# Minibinder designs against the GINS subunit PSF3

The target is PSF3 from a nematode of the family Panagrolaimidae, a subunit of the GINS complex that takes part in DNA replication. The sequence used here may cover only one domain.

Target sequence: MVDRTSIEEVDADYYNLDDIMATKSTIACNYSPESPSEVFRLIGQKPPETIPPKGFKTETPVWMASVLTSKTVFHVEAQTPKAFSEAMRDGLKAKPEVANLDSFCLHFYLLGRHVAKIVGGDHGKSIADCLLRVFMKRSGYIFRMSVDPSTKPMKFDSTEKKLFLLAQRSEIRTTEWFHRVDRRSLKRKHSSK

The site is largely helical. One stretch of the target runs from L132 to V147 and is rich in hydrophobic side chains, and another runs from T159 to F178. The binder has 63 residues in three helices. It lays helix 2 along the first stretch and helix 3 mostly along the second, with its C-terminus against target Y109 and F135.

Starting binder: SSDDDFIDNKDYKMKLYNKWIKEIRKWLKKYLKKQGKSKKSIKEALKIFDEAAKLGAKFVLKL

Here is the predicted structure of the unmutated complex.
Amino acid sequence: MVDRTSIEEVDADYYNLDDIMATKSTIACNYSPESPSEVFRLIGQKPPETIPPKGFKTETPVWMASVLTSKTVFHVEAQTPKAFSEAMRDGLKAKPEVANLDSFCLHFYLLGRHVAKIVGGDHGKSIADCLLRVFMKRSGYIFRMSVDPSTKPMKFDSTEKKLFLLAQRSEIRTTEWFHRVDRRSLKRKHSSK
Amino acid sequence: SSDDDFIDNKDYKMKLYNKWIKEIRKWLKKYLKKQGKSKKSIKEALKIFDEAAKLGAKFVLKL
């Protein structure tokens, strides 16, 4: 079917090109009183005079949140975005094909995998499992929609649009190839399409 | 190994994805037969489906 060697060779291009766009988003992070003041300079913000005991919450670029939450020395915790909340995940798992991911979250899968790693633990695993299962079910819908060259992608996030367009181009190329084969078959008095 | 390691295992993700792709492939074959396509046309369409499935596998392994 599909082997890992061929996938690994293409992975580098996907990671480099699309991941940068997804990590420009922000995620709410809580900075405890023990956070080094230098972290605020890194995120381009003025440090508060005093961090409350419950912590200081501010929007943090995802690429930075990845680093800050990965080390306990920074004392930073990320808040799960509402797009990946338990309620939202439950809704997506119940009816994955009807969700309008294009308007809801353009980079749902790419951002979601970063969120899952940043949040971590059992909660992060639940997010990752949701992404996998939702993508699997929606991929069937994507392939079914792609058999008609006139169908436009309307509910897909950026990852799904790439899959849809490639699958639809394969159907378009197949149709063009079949036209060429049909001409040869007609010359031999064989008329299969 | 923990459940975390099992869920993050690339082999597990590929096994799950390939099982799902087999079902979609089976559906596509039946759909093309219903449309009256020849055996040769169906074989070529499935070959191209398999190429598109490779892109889907890349996304699955990143999730």

Every structure and outcome here comes from computation, and no affinity has been measured. Each design is built on the incumbent, the best design so far, and is compared with it.

## Helix 3 and its neighbors on helix 2

Design 1 combines K22S with I48E and ranks worse than the starting binder. Position 22 has no lasting contact with the target in either form. On helix 3, binder I48 rests against target S170 and T174, while glutamate keeps S170, gives up T174 and forms a salt bridge with R173. An exposed charge pair may be a poor trade for nonpolar contact, though K22S could also contribute.

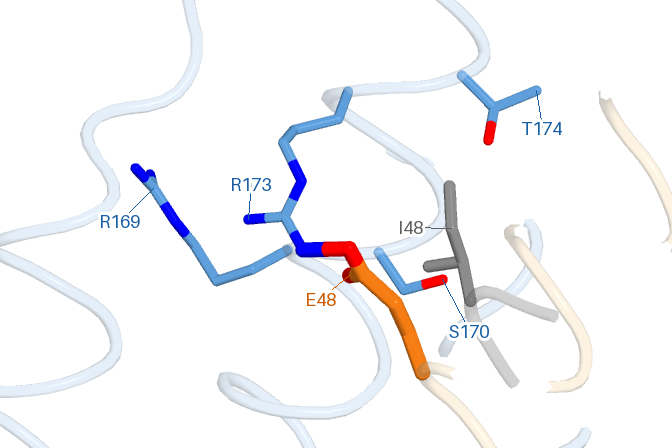
Binder change I48E beside target R169, S170, R173 and T174, with the old side chain in gray, the new one in orange and the target's residues in blue. The close-ups each come from a single predicted structure, whose polar contacts are dashed; the text follows the consensus of the predictions, so the two can differ.

With Y31F and E44I, design 2 also scores below the incumbent. Binder Y31, late in helix 2, lies against target V147, and phenylalanine does not hold that contact. On helix 3, position 44 moves from target F178 to T174. Binder K62 gains a contact with target R113, which apparently does not make up for the losses.

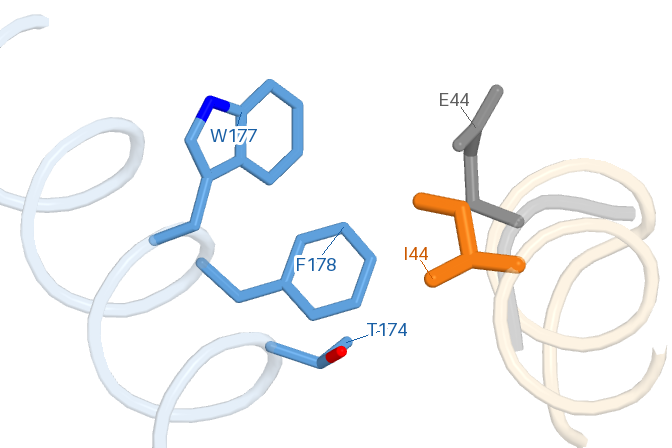
Binder change E44I with target T174, W177 and F178.

Design 3 carries S41N and F59K, and computed binding goes down. No reliable placement on the target emerges, so the new contacts cannot be read. In the incumbent, binder S41 touches target F178, and binder F59 sits among target Y14, F135 and T159. Putting a charge into that mostly nonpolar setting is the likelier problem, although the two changes are not separated.

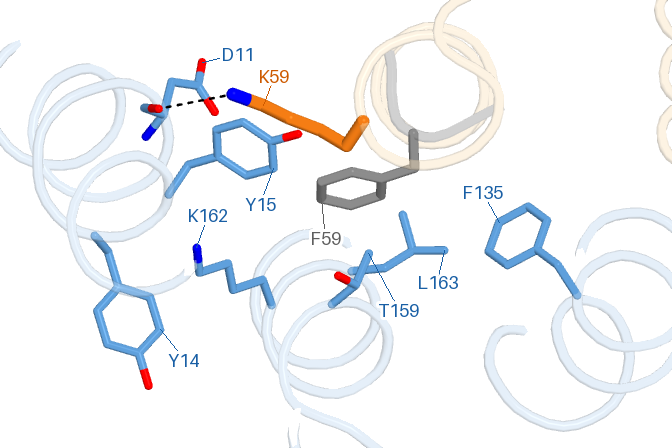
Binder change F59K with target residues including Y14, F135, T159 and L163.

## The middle of helix 2 and the start of helix 3

Design 4 introduces W20M and S41D and ranks better. Binder W20 lies against target M136 and K137 and donates a hydrogen bond to the M136 backbone. Methionine gives up that bond, keeps the M136 contact and reaches G140, where the lack of a side chain may suit a slim, flexible partner. Position 41 leaves target F178 and only grazes T174.

The binder also settles differently, bringing its I48 against target R173 and its K62 against R113. The gain may come from this overall fit, and neither change can claim it alone. Both carry forward into the new incumbent.

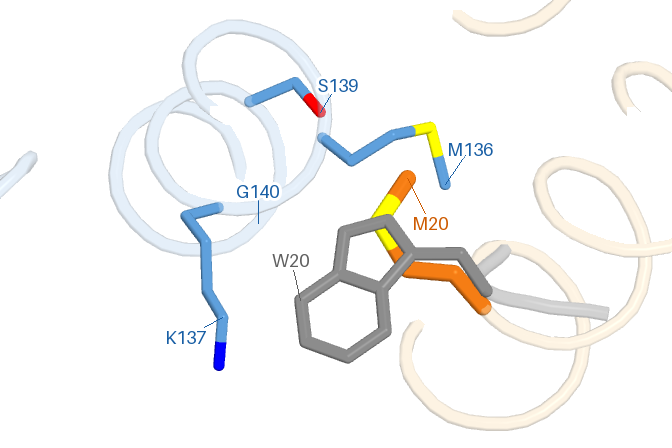
Binder change W20M with target M136, K137, S139 and G140.

The modelled interaction gets weaker in design 5, which pairs Y31N with K54S. The short, polar asparagine makes only slight contact with target V147, which the tyrosine ring covers more fully. Position 54 on helix 3 goes from no stable contact to a faint one with target V2, and binder I48 loses target R173. Reduced cover of V147 is a plausible cause.

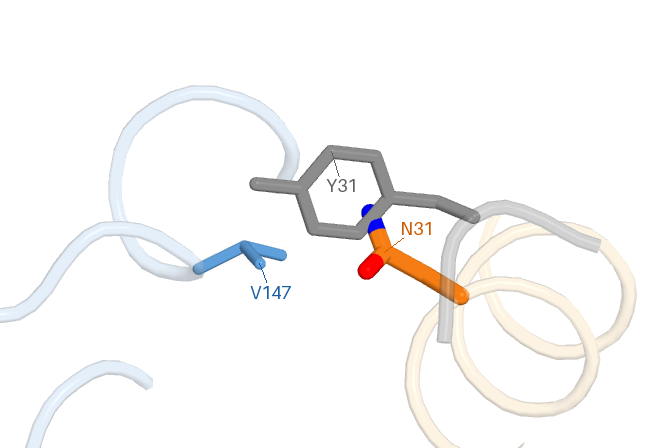
Binder change Y31N with target V147.

Design 6, with M14Q and D41P, ranks about level with the incumbent. Position 14 stays clear of the target. Proline, often tolerated near the start of a helix, meets target W177 and F178, where aspartate only brushes T174. The binder repositions and its K37 reaches F178 too. These added contacts bring no clear predicted benefit, and the incumbent stays.

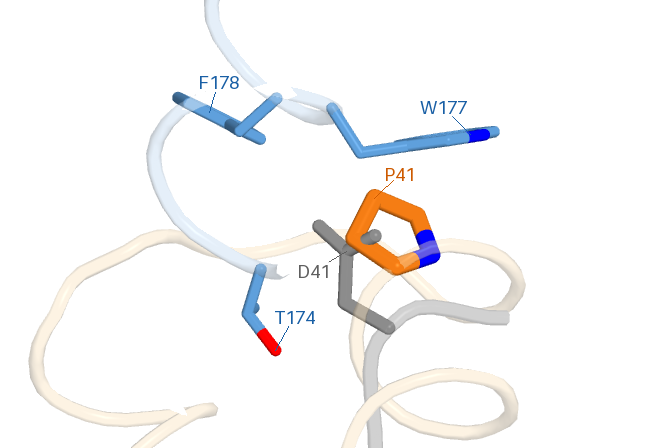
Binder change D41P with target T174, W177 and F178.

## Helix 2 along the target's F135 to V147 stretch

Design 7 makes the single change Y17W, and computed binding goes up sharply. Tyrosine at this helix 2 position contacts only target M136. Tryptophan keeps M136 and adds F135, S139 and F143, so its larger ring system appears to fill a hydrophobic surface that tyrosine leaves open. Binder L55 loses target L163, but the net gain is large and belongs to this one change. W17 joins the incumbent.

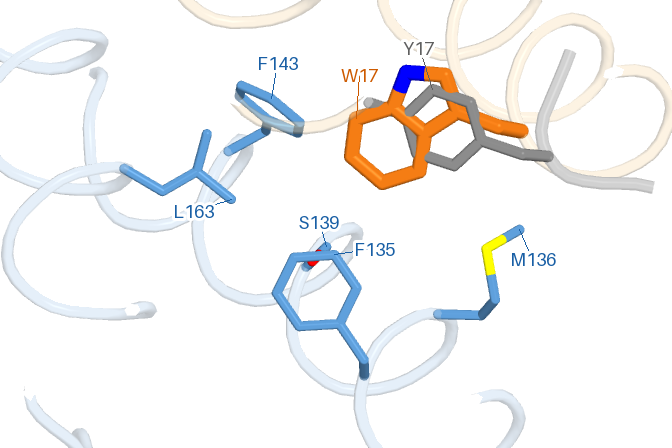
Binder change Y17W with target F135, M136, S139, F143 and L163.

W27F and D41S together put design 8 far below the incumbent. Binder W27 spans target R144 and V147, whereas the smaller phenylalanine reaches only R144. Serine at 41 touches target W177 in place of light contacts with T174 and F178. Binder I7 gains target K125, but the incumbent's salt bridge from binder K37 to target E171 disappears, as does the contact of binder L55 with target K162. The smaller ring may explain part of the drop, though undoing S41D could matter as well.

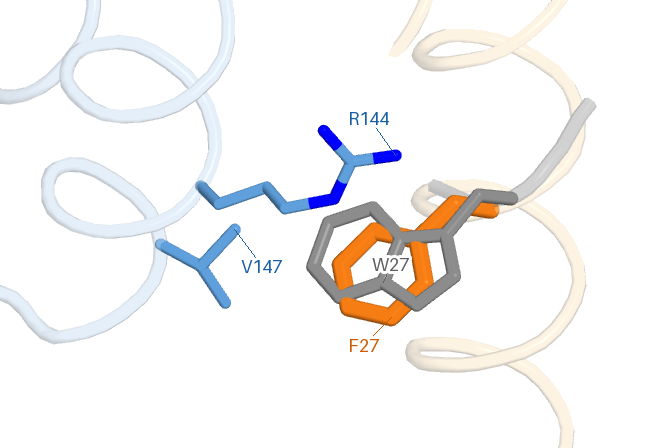
Binder change W27F with target R144 and V147.

Design 9 has D4E and W17Y and is expected to be a weaker binder. Neither acid at position 4, in helix 1, engages the target consistently. Tyrosine at 17 falls back to target M136 alone, releasing F135, S139 and F143. Binder L55 regains target L163, and the K37 salt bridge is lost. Since this reverses the change isolated in design 7, position 17 is the probable cause.

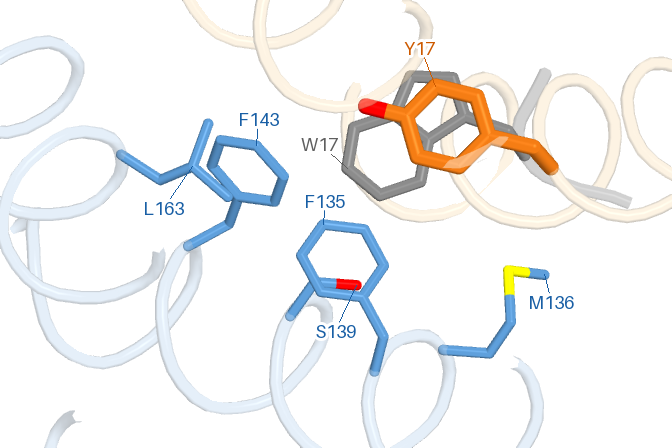
Binder change W17Y with target F135, M136, S139, F143 and L163.

For design 10, the changes are I24F and E44P, and the modelled interaction gets much weaker. Binder I24 fits against target G140 and F143. Phenylalanine keeps F143 but trades G140 for R144, and binder M20 loses target M136, suggesting that the bulkier ring disturbs a close fit. Proline at 44 drops a marginal contact with target R173 and removes a backbone hydrogen-bond donor from helix 3. Either change could be costly.

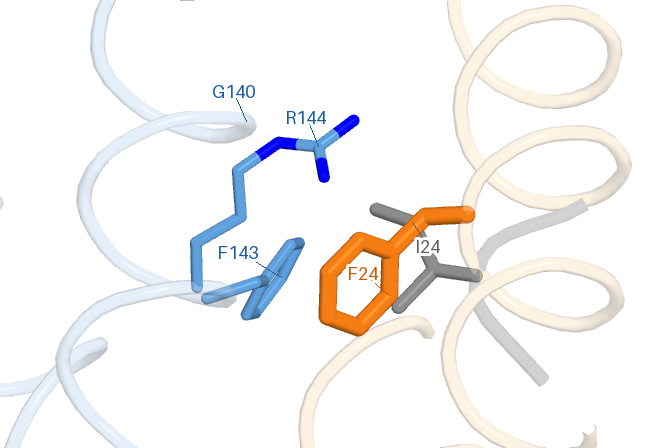
Binder change I24F with target G140, F143 and R144.

## The ends of helices 2 and 3

Design 11, carrying Y31E and L61F, ranks worse. Position 61, near the end of helix 3, does not engage the target with either side chain. Glutamate at 31 only skims target V147, much as asparagine does. It also puts a negative charge in the neighborhood of target D148, which may be unfavorable.

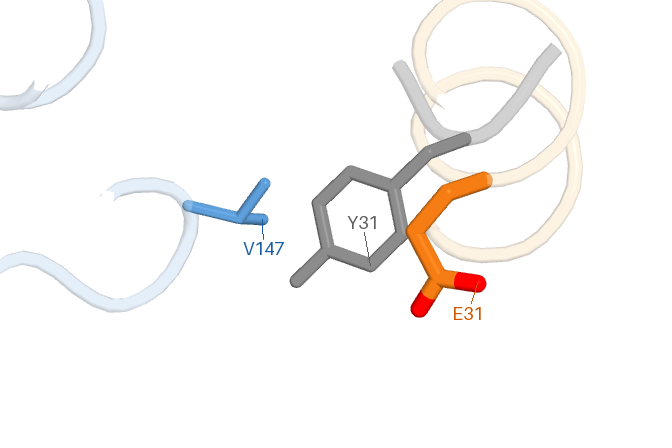
Binder change Y31E with target V147.

F59L alone lowers computed binding in design 12. Leucine touches target F135 and T159, just as phenylalanine does, while binder L55 loses target K162. The contacts explain little here. The larger, flat ring may fill the space better or help seat the end of helix 3.

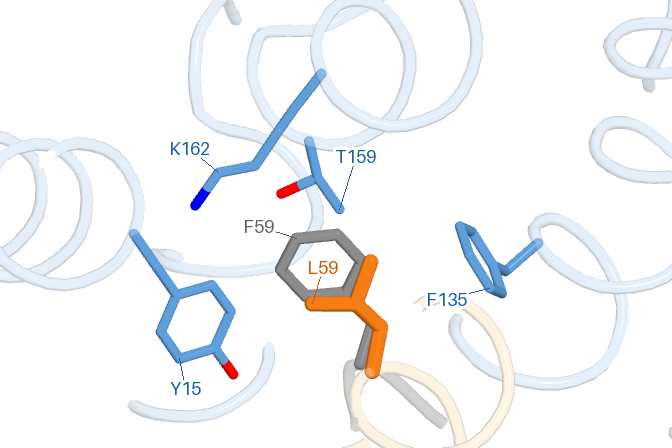
Binder change F59L with target Y15, F135, T159 and K162.

## The hydrophobic face and its borders

Design 13 combines W17V with K37H and scores far below the incumbent. Valine retains only target M136 from the broad patch that tryptophan covers. Histidine, in the loop between helices 2 and 3, exchanges the salt bridge to target E171 for a contact with F178.

The binder moves, picking up contacts with target R4, I7 and L132, while binder I21 loses target F143 and binder L55 loses target K162. Shrinking position 17 probably accounts for much of the decline, but K37H is not tested separately.

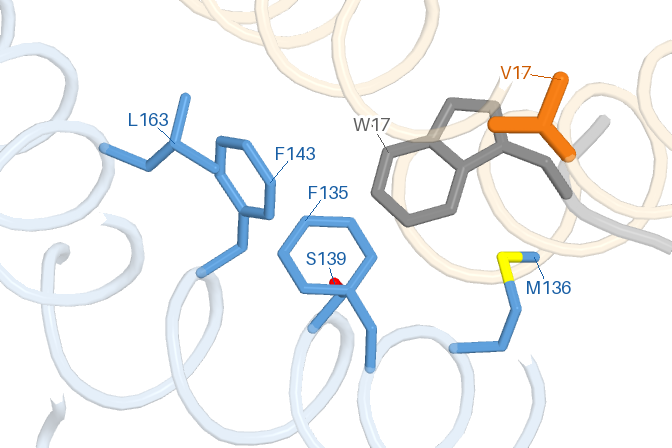
Binder change W17V with target F135, M136, S139, F143 and L163.

A45L and E51W, both on helix 3, make design 14 a weaker predicted binder. Alanine at 45 lightly touches target S170 and T174, and leucine keeps only the faint S170 contact. Tryptophan at 51 leaves a marginal contact with target L166 and meets target I7. Binder helix 1 gains contacts with target K125, A128 and L132, while the K37 salt bridge goes. The added bulk seems to redistribute contacts without improving the fit.

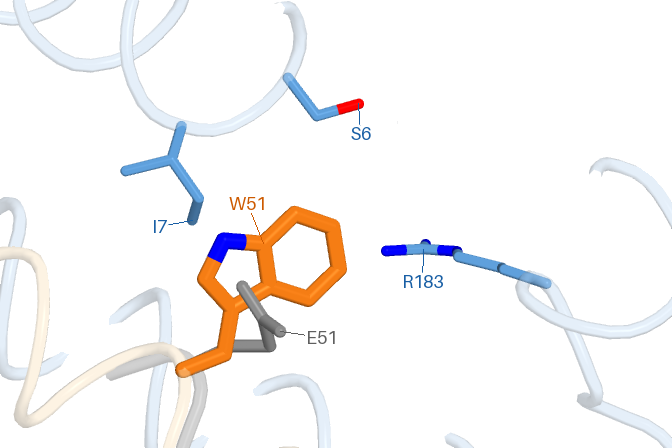
Binder change E51W with target S6, I7 and R183.

Design 15 brings L28F and L63N and ranks far worse, with no dependable bound arrangement predicted. In the incumbent, binder L28 on helix 2 just reaches target V147, and the terminal L63 rests against target L131 and F135. Asparagine would remove a hydrophobic anchor, and phenylalanine could crowd the binder's own helices. Both explanations remain tentative without a structure to trust.

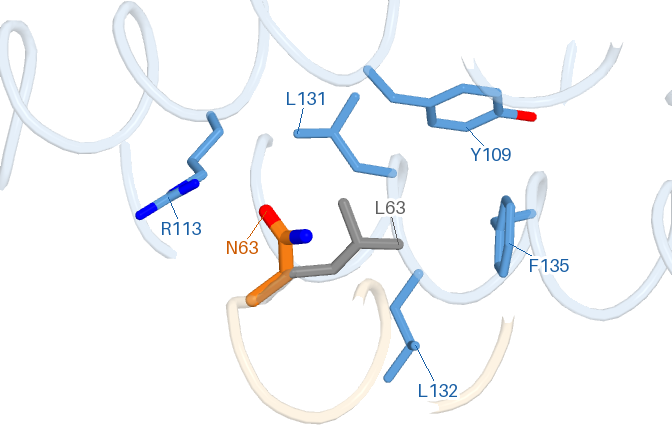
Binder change L63N with target Y109, R113, L131, L132 and F135.

## Helix 2 and the connection to helix 3

Computed binding goes down steeply in design 16, which has W17Y and E44M. Tyrosine again contacts only target M136. Methionine at 44 swaps a faint contact with target R173 for equally faint ones with T174 and W177. Binder L16 and V60 gain target M136, but the K37 salt bridge and the contact of binder L55 with target K162 are lost. Losing tryptophan is the likely main cost, and the larger drop than in design 9 suggests that E44M may add to it.

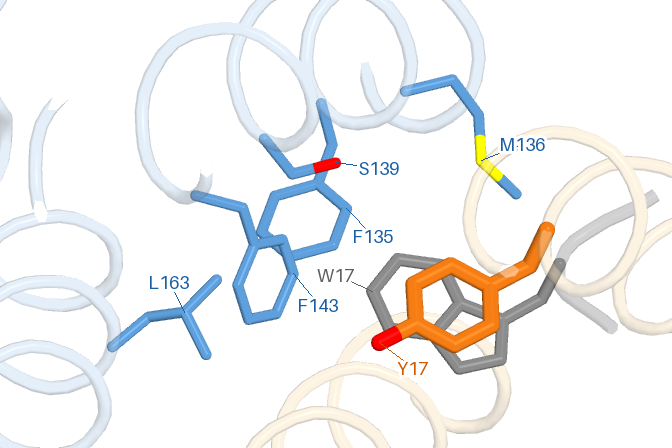
Binder change W17Y with target F135, M136, S139, F143 and L163.

Design 17 makes the changes Y31R and K37R and scores above the incumbent. Arginine at 31 preserves the contact with target V147 and extends to D148, forming a salt bridge. Its long side chain offers both nonpolar surface and a positive tip, which suits a valine next to an aspartate. Arginine at 37 leaves target E171, lies against F178 and pairs with D182.

The binder adjusts its position, with its Y12 reaching target L132 and its L16 reaching M136. There are apparent costs: binder K13 approaches the like-charged target R113, and binder W17, M20 and A52 lose target S139, M136 and L166, respectively. The new salt bridges plausibly help, but the gain cannot be divided between the two changes. Both are kept.

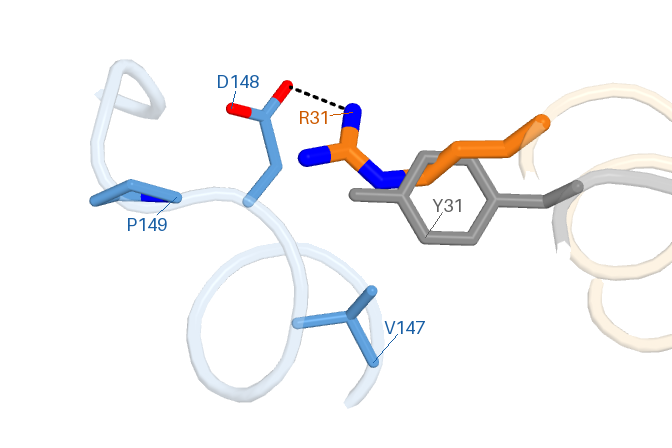
Binder change Y31R with target V147, D148 and P149.

## The resulting complex

Design 17 is the best overall. It carries Y17W, W20M, Y31R, K37R and S41D, ranks far better than the starting binder and has a confidently predicted interface.

Final binder: SSDDDFIDNKDYKMKLWNKMIKEIRKWLKKRLKKQGRSKKDIKEALKIFDEAAKLGAKFVLKL

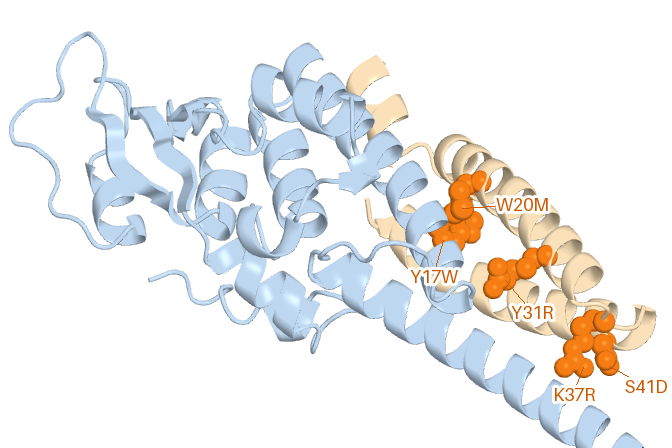
The whole final complex, with the target in pale blue, the binder in pale orange and the side chains that differ from the start as orange spheres.

## What this target wants from a binder

The predictions favor broad hydrophobic cover of target F135, M136 and F143. Tryptophan at binder position 17 has the clearest support, since it gives a large gain alone and every design that replaces it ranks worse. The other isolated result favors phenylalanine over leucine at binder position 59, near target T159.

Evidence from paired changes is less certain. It favors methionine at binder position 20 and isoleucine at 24 over target G140, and tryptophan at 27 across target R144 and V147. It also supports keeping binder I48 against target S170 and T174, and binder L63 against target F135. At the edge of the site, the predictions favor arginines at binder positions 31 and 37, each combining a nonpolar contact with a salt bridge, to target D148 and D182 respectively. Aspartate at 41 is retained, but its own contribution is unresolved.

The modelled results argue against shrinking the aromatic anchors, putting charged or polar groups at binder positions 59 and 63, and using short polar or acidic side chains at 31. Designs with added bulk at 24, 28, 45 or 51, or with E44 replaced, also rank worse, though always alongside another change. Extra contacts alone do not reliably raise computed binding. The predictions favor side chains that fill the central hydrophobic surface and meet its rim with complementary charge.